Mutating a minibinder against a Sphingomonas DUF6894 protein

The site on this DUF6894 family protein from Sphingomonas poses a problem of mixed chemistry. Hydrophobic side chains lie among acidic groups, small polar residues and exposed backbone, spread over a helix, strands and loops. A binder has to cover this surface while compensating the polar groups it takes out of water.

Target sequence: MAIFFTHIMTANGLIADPEGQHFPTLEDACAATEVSARHLVADAIRNGENRVTLEFQIEDKFGVRLAILPVDAKITGGNCIPTK

Starting binder, 93 residues: SEAEKISRKVKAAAERFAELKKPAEEAVERGETGMIPAMKDLMLDMFAIRMPGKVLLKLSKNPKDREQYKKDLKEVKELYDQAFEILMKLMAN

Predicted complex (target, then binder):
Amino acid sequence: MAIFFTHIMTANGLIADPEGQHFPTLEDACAATEVSARHLVADAIRNGENRVTLEFQIEDKFGVRLAILPVDAKITGGNCIPTK
Amino acid sequence: SEAEKISRKVKAAAERFAELKKPAEEAVERGETGMIPAMKDLMLDMFAIRMPGKVLLKLSKNPKDREQYKKDLKEVKELYDQAFEILMKLMAN
């Protein structure tokens, strides 16, 4: 088990995770991050965004990058096309 | 509001943990591992509250909402840490 620091790089800057979170393994931290990413995307789309671009950055306690999860999700088109 | 949604999720997670805590601690005592999936699922949901909550806190300009986010994020991390302690004992069985 270990403590992992999961930072989120967004268009508006880095959202640091100074407290970290314990997981049994890196694989567990990655799985939890994937779930969190889906929630973030879903929330953003419900709030009217047509595209979400961000990157989760998982580090150990020494600041060593262990994994990343890049997220680039979009609704293509997204608008009704009126017909006559 | 978004702050109310986070608060409701944290409350629901707290209630789920309250329901699971005693059975999970009893499972530790008996050397049983059947509670591991439920504990992991709860902890995943807690992490899935904390990460979006941090984004919402960073973007929020409403002082009342910001205070509520900070309170809720602290609570869900504390609940997570308690659940993690139990999970490690279950996995050590």
């Amino acid at each position: 088990m270990a403590i992992f620091f999961t930072h989120i790089m967004t268009a508006n800057g880095l959202i640091a995770d100074p407290e970290g979170q314990h997981f049994p393994t890196l694989e567990d931290a990655c799985a939890a991050t994937e779930v969190s990413a889906r929630h973030l995307v879903a929330d953003a789309i419900r709030n009217g965004e047509n595209r979400v671009t961000l990157e989760f950055q998982i580090e150990d306690k020494f600041g060593v990058r262990l994994a990343i999860l890049p997220v680039d999700a979009k609704i293509t088109g997204g608008n009704c096309i009126p017909t006559k | 509001s978004e702050a109310e949604k986070i608060s409701r999720k944290v409350k629901a997670a707290a209630e789920r943990f309250a329901e699971l805590k005693k059975p999970a601690e009893e499972a530790v005592e008996r050397g049983e591992t059947g509670m591991i999936p439920a504990m992991k699922d709860l902890m995943l949901d807690m992490f899935a509250i904390r990460m979006p909550g941090k984004v919402l806190l960073k973007l929020s300009k409403n002082p009342k909402d910001r205070e509520q986010y900070k309170k809720d994020l602290k609570e869900v991390k504390e609940l997570y840490d308690q659940a993690f302690e139990i999970l490690m004992k279950l996995m050590a069985n």

All structures and outcomes here come from comparing computed models, and none is measured. The binder meets the target mainly through its second helix, with support from the third. Mutated residues are always the binder's, and the residues they contact are the target's. Each design is made from the current lead, initially the starting binder, and its mutations are kept only if it takes over.

The first design is Glu2→Arg/Lys54→Tyr/Val55→Glu. Glu2 grazes Asn47, Lys54 touches Ile15, bonds to the Ala16 backbone and pairs with Asp17, and Val55 rests on Ile15 and Leu40. The change sharply decreases predicted affinity. Tyr54 touches only Pro18, and Glu55 loses Leu40. A carboxylate on hydrophobic surface is a plausible cost, though the mutations are not separated.

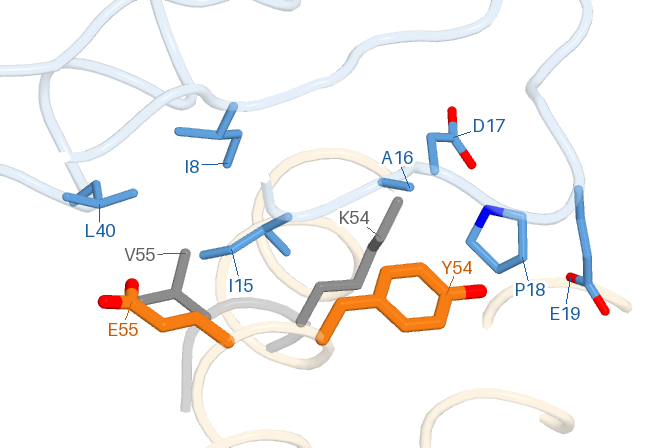
Lys54→Tyr/Val55→Glu, with old side chains in gray, new ones in orange, and target residues including Ile15, Asp17, Pro18 and Leu40 in blue. The close-ups each come from a single predicted structure, whose polar contacts are dashed; a bond that most other predictions lack is treated as absent in the text.

Lys58→Phe replaces a lysine lying against Ile15. For this variant, predicted affinity holds steady. The ring adds the loop residues Asn12 and Gly13, but binder Met51 leaves Thr6 and Lys54 loses its Ala16 bond, so gains and losses may cancel.

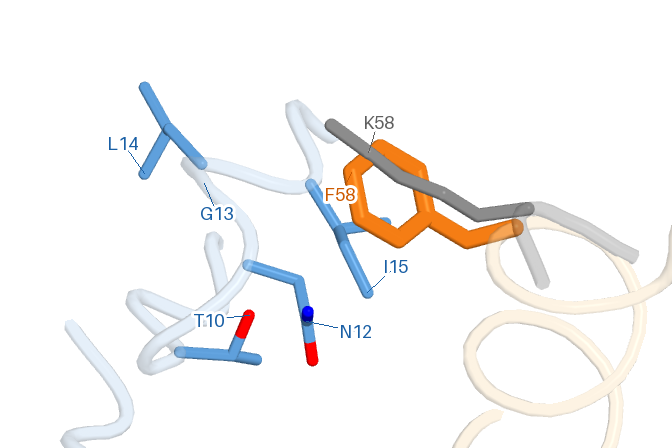
Lys58→Phe beside target Asn12, Gly13 and Ile15.

Met51→Gln/Lys54→Leu/Lys58→Phe changes the same lysines and a methionine that touches Thr6 and Ser36. Modelled binding is essentially unchanged. Gln51 keeps its neighbours and hydrogen-bonds to the Thr6 backbone, Leu54 leans on Asp17, and Phe58 on Ile15. The salt bridge from position 54 appears dispensable in this combination.

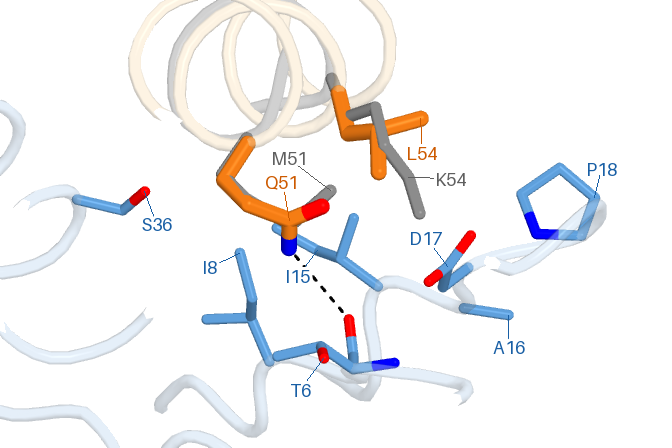
Met51→Gln/Lys54→Leu with target Thr6, Asp17 and Ser36.

Val55→Ile/Lys58→Phe alters both residues over Ile15 at this end of the helix, the valine also touching Leu40. The change does not appreciably alter predicted affinity. Ile55 reaches Ile8 and Phe58 again covers the loop, so extra hydrophobic contact here seems insufficient by itself.

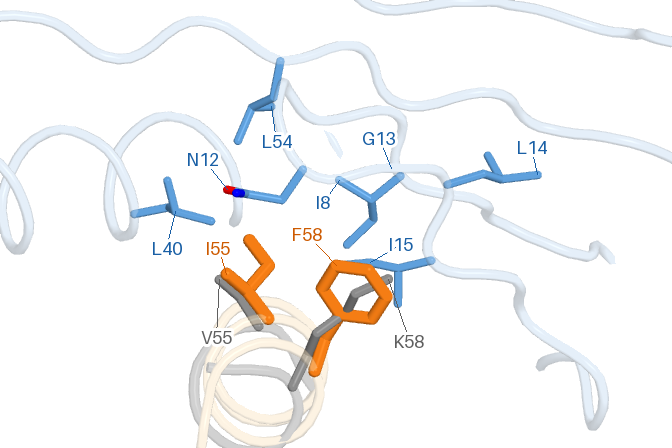
Val55→Ile/Lys58→Phe with target Ile8, Asn12, Ile15 and Leu40.

Phe47→Ile/Lys58→Arg changes the lysine on Ile15 and a ring seated among Thr6, Gln21, Phe23, Ala32 and Ser36. Computed affinity declines. Ile47 no longer reaches Thr6 or Gln21, while Arg58 gains backbone bonds to Asn12 and Leu14. The branched side chain probably fits the pocket less well than a flat ring.

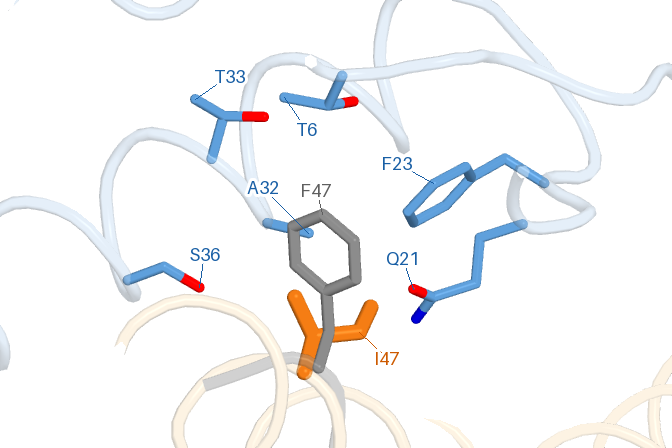
Phe47→Ile among target Thr6, Gln21, Phe23, Ala32 and Ser36.

In Glu2→Val/Ala48→Lys, the original glutamate brushes Asn47 and the alanine sits against His39. Predicted binding is greatly reduced. Val2 has no lasting partner. Lys48 touches Val35 and bonds to His39, but binder Lys40 loses its salt bridge to Asp28 and Phe47 loses Thr6. A long cation at 48 may disturb the seating of the helix.

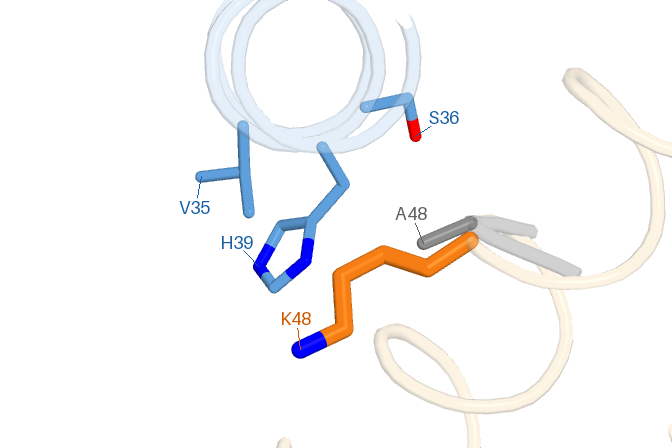
Ala48→Lys facing target Val35, Ser36 and His39.

Glu2→Val/Phe47→Lys/Lys58→Arg revisits the glutamate near Asn47, the pocket ring and the lysine on Ile15. The change strongly decreases expected affinity. The binder cannot be placed reliably, so no new contacts can be read. Burying a charge beside target Phe23 and Ala32 is one possible cause.

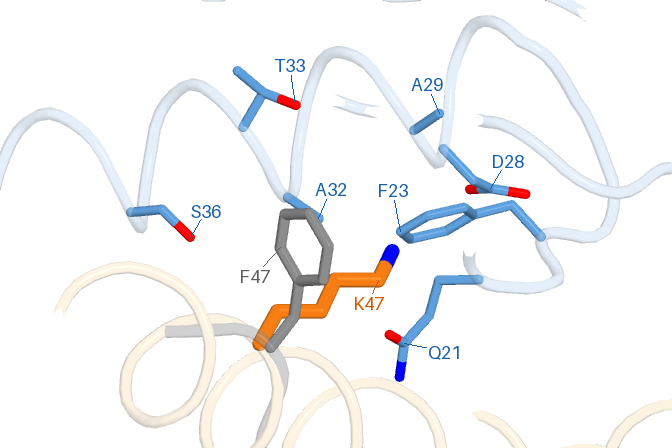
Phe47→Lys overlaid on the current lead's pose, with target Phe23, Ala32 and Ser36.

Ala48→Arg/Phe84→Leu replaces the alanine at His39 and a third-helix ring that covers Met1, His22, Phe23 and Pro24. Predicted affinity falls steeply, and the docking is again uncertain. Crowding at 48, lost aromatic surface at 84, or both could be responsible.

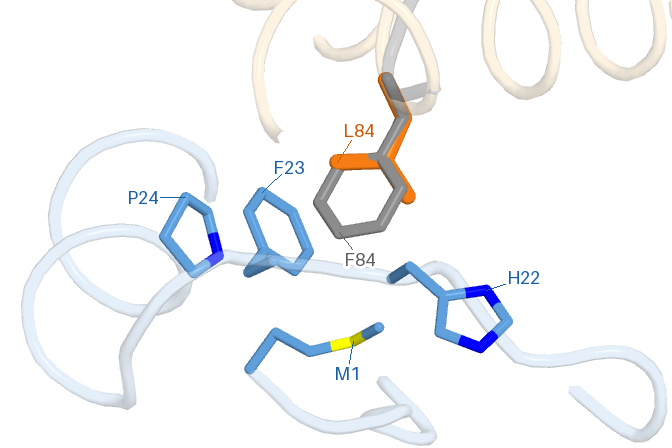
Phe84→Leu overlaid on the current lead's pose, with target Met1, His22, Phe23 and Pro24.

Ala48→Pro/Pro52→Lys changes residues that meet His39 and Leu40, respectively, on the target helix. Modelled binding is improved, and this becomes the current lead. Pro48 fits against Ser36 and His39, while Lys52 keeps Leu40 and forms a salt bridge with Asp43. Compact packing and the new charge pair may outweigh the loss of salt bridges to target Asp28 and Glu19, though neither mutation is tested alone.

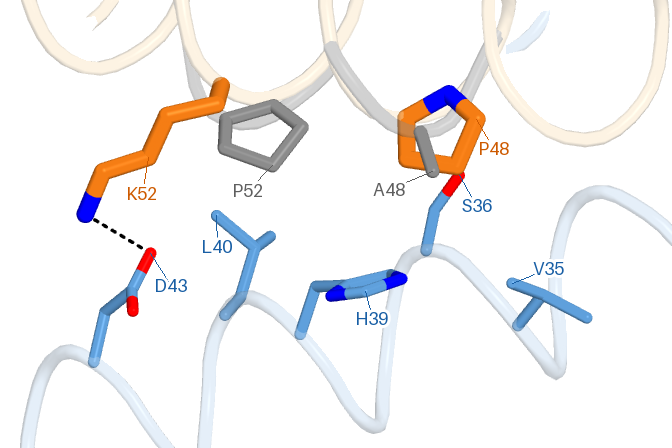
Ala48→Pro/Pro52→Lys along target Ser36, His39, Leu40 and Asp43.

Phe47→Leu/Met51→Lys replaces the pocket ring and the methionine on Thr6 and Ser36. The change greatly decreases predicted affinity, leaving no dependable model of the complex. Losing the ring while placing a charge next to it probably disrupts the centre of the interface.

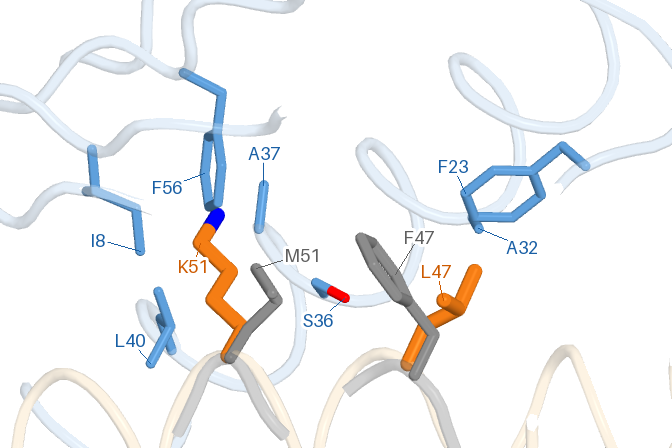
Phe47→Leu/Met51→Lys overlaid on the current lead's pose, with target Ile8, Phe23, Ser36 and Phe56.

Thr33→Lys alters a binder loop residue with no persistent target contact. Computed affinity holds steady. The lysine finds no partner either, as expected for a position away from the interface.

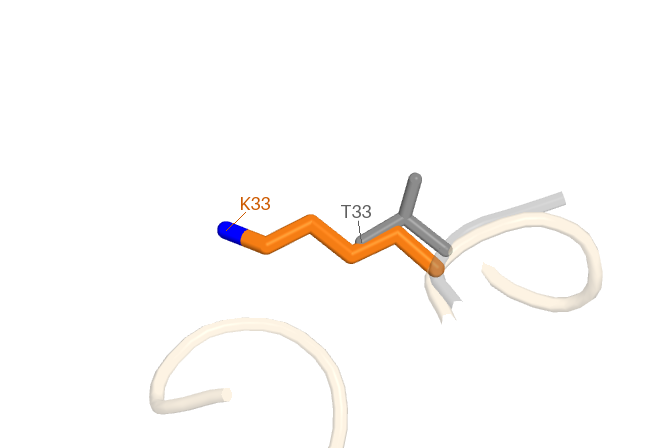
Thr33→Lys in the binder, with no target residue near enough to draw.

Next is Lys54→Arg/Lys58→Phe/Gln82→Glu. In the current lead, Lys54 bonds to the Thr6 backbone and pairs with Asp17, both lysines touch Ile15, and Gln82 has no regular partner. Predicted binding is improved, and all three mutations carry forward. Arg54 gives up the salt bridge but hydrogen-bonds to the backbone of Thr6, Ile15 and Ala16. Phe58 covers Asn12, Gly13 and Ile15, and Glu82 stays free. Since Phe58 was neutral earlier, arginine's broad array of hydrogen-bond donors is an attractive explanation, but its share is not isolated.

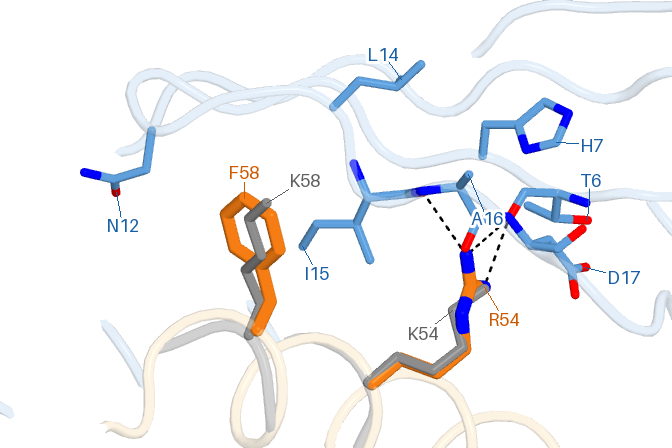
Lys54→Arg/Lys58→Phe with target Thr6, Asn12, Ile15, Ala16 and Asp17.

Phe47→His exchanges the ring now touching Gln21, Phe23, Ala32 and Ser36. The change increases predicted affinity and joins the current lead. His47 still packs against Phe23 and Ala32, and adds hydrogen bonds to the Ala32 backbone and Ser36. This partly polar pocket seems to suit a ring that can also bond to its lining.

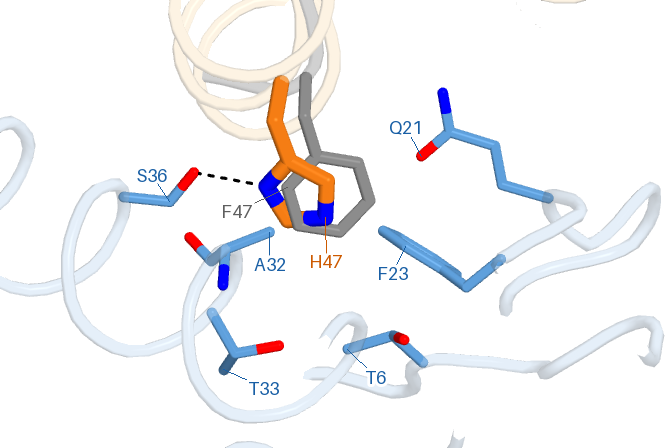
Phe47→His among target Gln21, Phe23, Ala32 and Ser36.

Leu59→Ala shortens a side chain resting on Asn12. For this variant, modelled affinity stays about level. The contact disappears, which suggests that it contributes little.

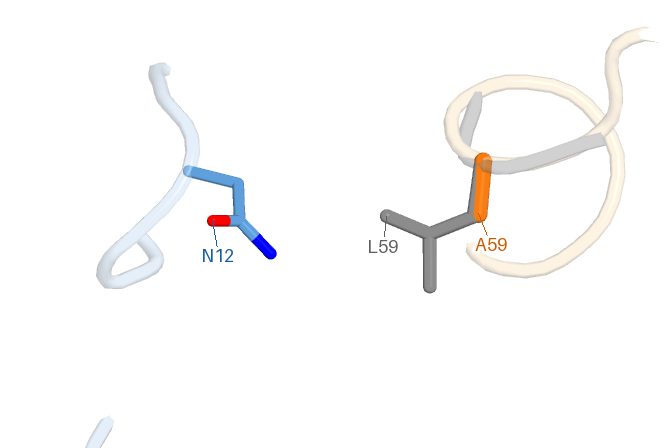
Leu59→Ala beside target Asn12.

His47→Arg/Pro48→Ala/Leu87→Gln replaces the pocket histidine, the proline on Ser36 and His39, and a leucine skimming Pro24. Expected binding is reduced. Arg47 bonds to target Thr6, Gln21 and Thr33 in place of Ala32 and Ser36, Ala48 keeps only His39, and Gln87 has no stable contact. New hydrogen bonds apparently do not make up for the fit of the compact pair.

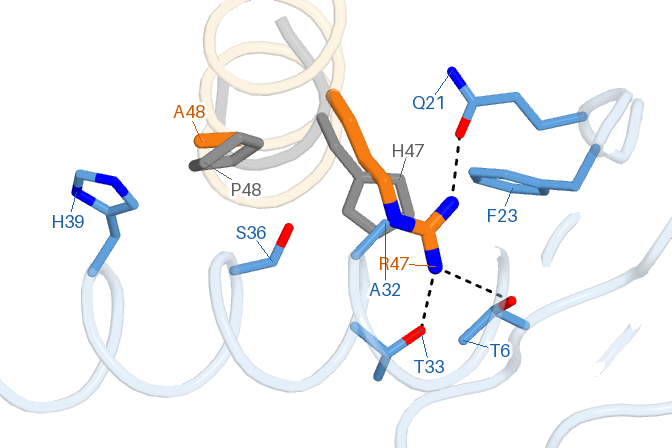
His47→Arg/Pro48→Ala with target Thr6, Gln21, Thr33, Ser36 and His39.

Met51→Asp/Lys52→Glu/Phe58→Met changes the methionine on Ser36, the lysine paired with Asp43 and the ring over the Asn12 loop. The change decreases predicted affinity. Asp51 bonds to Ser36 while binder His47 loses its bonds to Ser36 and Ala32. Glu52 bonds to His39 but lies near the like charge of Asp43, and Met58 still covers the loop. Repulsion and competition for the serine are both plausible costs.

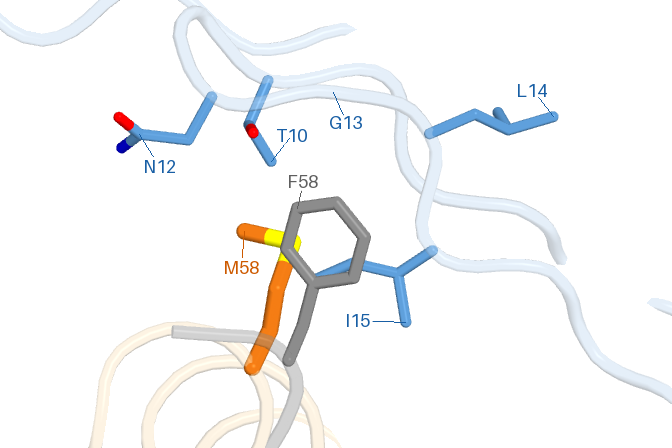
Phe58→Met over target Thr10, Asn12 and Ile15.

In Arg50→Glu/Phe58→Arg/Met88→Phe, the original arginine pairs with Asp17 and bonds to Gln21, Phe58 covers the loop, and Met88 touches Met1 and Pro24. Computed affinity declines. Glu50 keeps only the Gln21 bond, Arg58 trades Asn12 and Gly13 for a Leu14 backbone bond, and Phe88 loses Pro24. The broken salt bridge is a likely contributor.

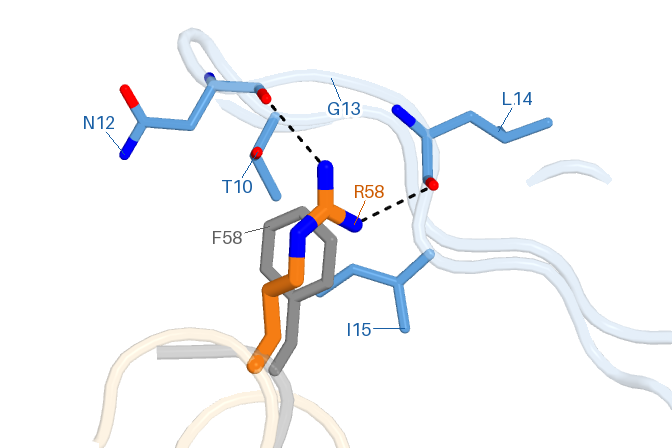
Phe58→Arg beside target Asn12, Gly13, Leu14 and Ile15.

Leu44→Phe enlarges a residue lying on Ala32 and Val35. Predicted binding is about the same. The ring picks up Asp28 and Ala31 but leaves Val35, apparently an even exchange.

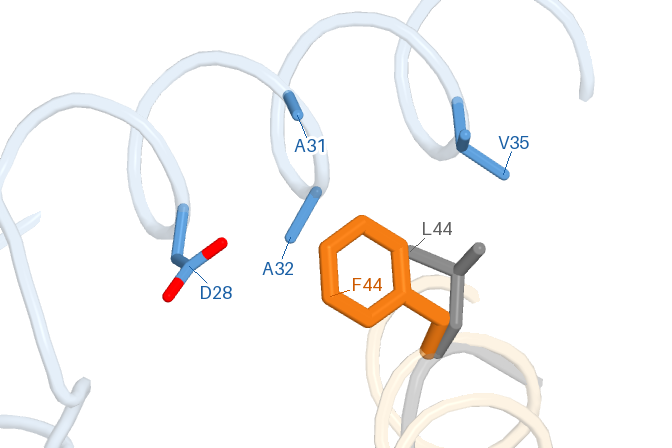
Leu44→Phe with target Asp28, Ala31, Ala32 and Val35.

The best design overall is Phe47→His/Ala48→Pro/Pro52→Lys/Lys54→Arg/Lys58→Phe/Gln82→Glu. Its interface is modelled with confidence, and its predicted binding is far better than that of the starting binder.

Final sequence: SEAEKISRKVKAAAERFAELKKPAEEAVERGETGMIPAMKDLMLDMHPIRMKGRVLLFLSKNPKDREQYKKDLKEVKELYDEAFEILMKLMAN

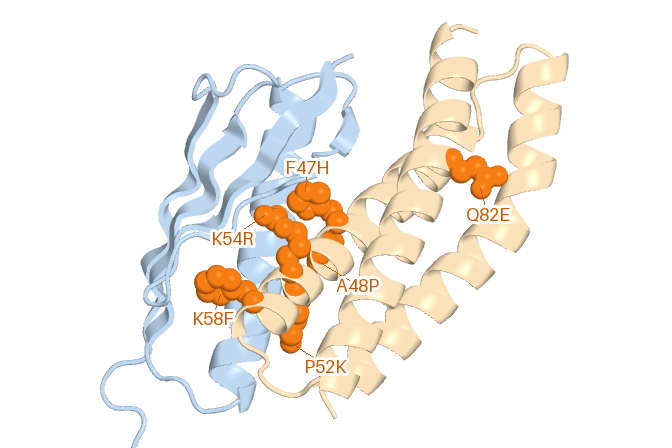
The final complex, with the target in pale blue, the binder in pale orange and the side chains that differ from the start as orange spheres.

The predictions favor an interface carried by the binder's second helix. At 47 they favor a flat ring that both packs and hydrogen-bonds, and histidine there is the only gain traced to a single mutation. With less certain individual credit, they favor compact proline at 48, an uncharged residue at 51, cations at 50 and 52 facing target Asp17 and Asp43, arginine at 54 to engage exposed backbone, and valine or isoleucine at 55. On the third helix, Tyr80, Phe84, Met88 and Met91 supply aromatic and hydrophobic cover for target Gln21 through Pro24, though this patch is little tested. Extra bulk at binder positions 44 and 55 brings no predicted benefit, nor does phenylalanine at 58 alone, and 59 tolerates trimming. The predictions disfavor designs with aliphatic or long cationic residues at 47, long cations at 48, either charge at 51, or acids at 50, 52 or 55, all of which were tried only alongside other mutations.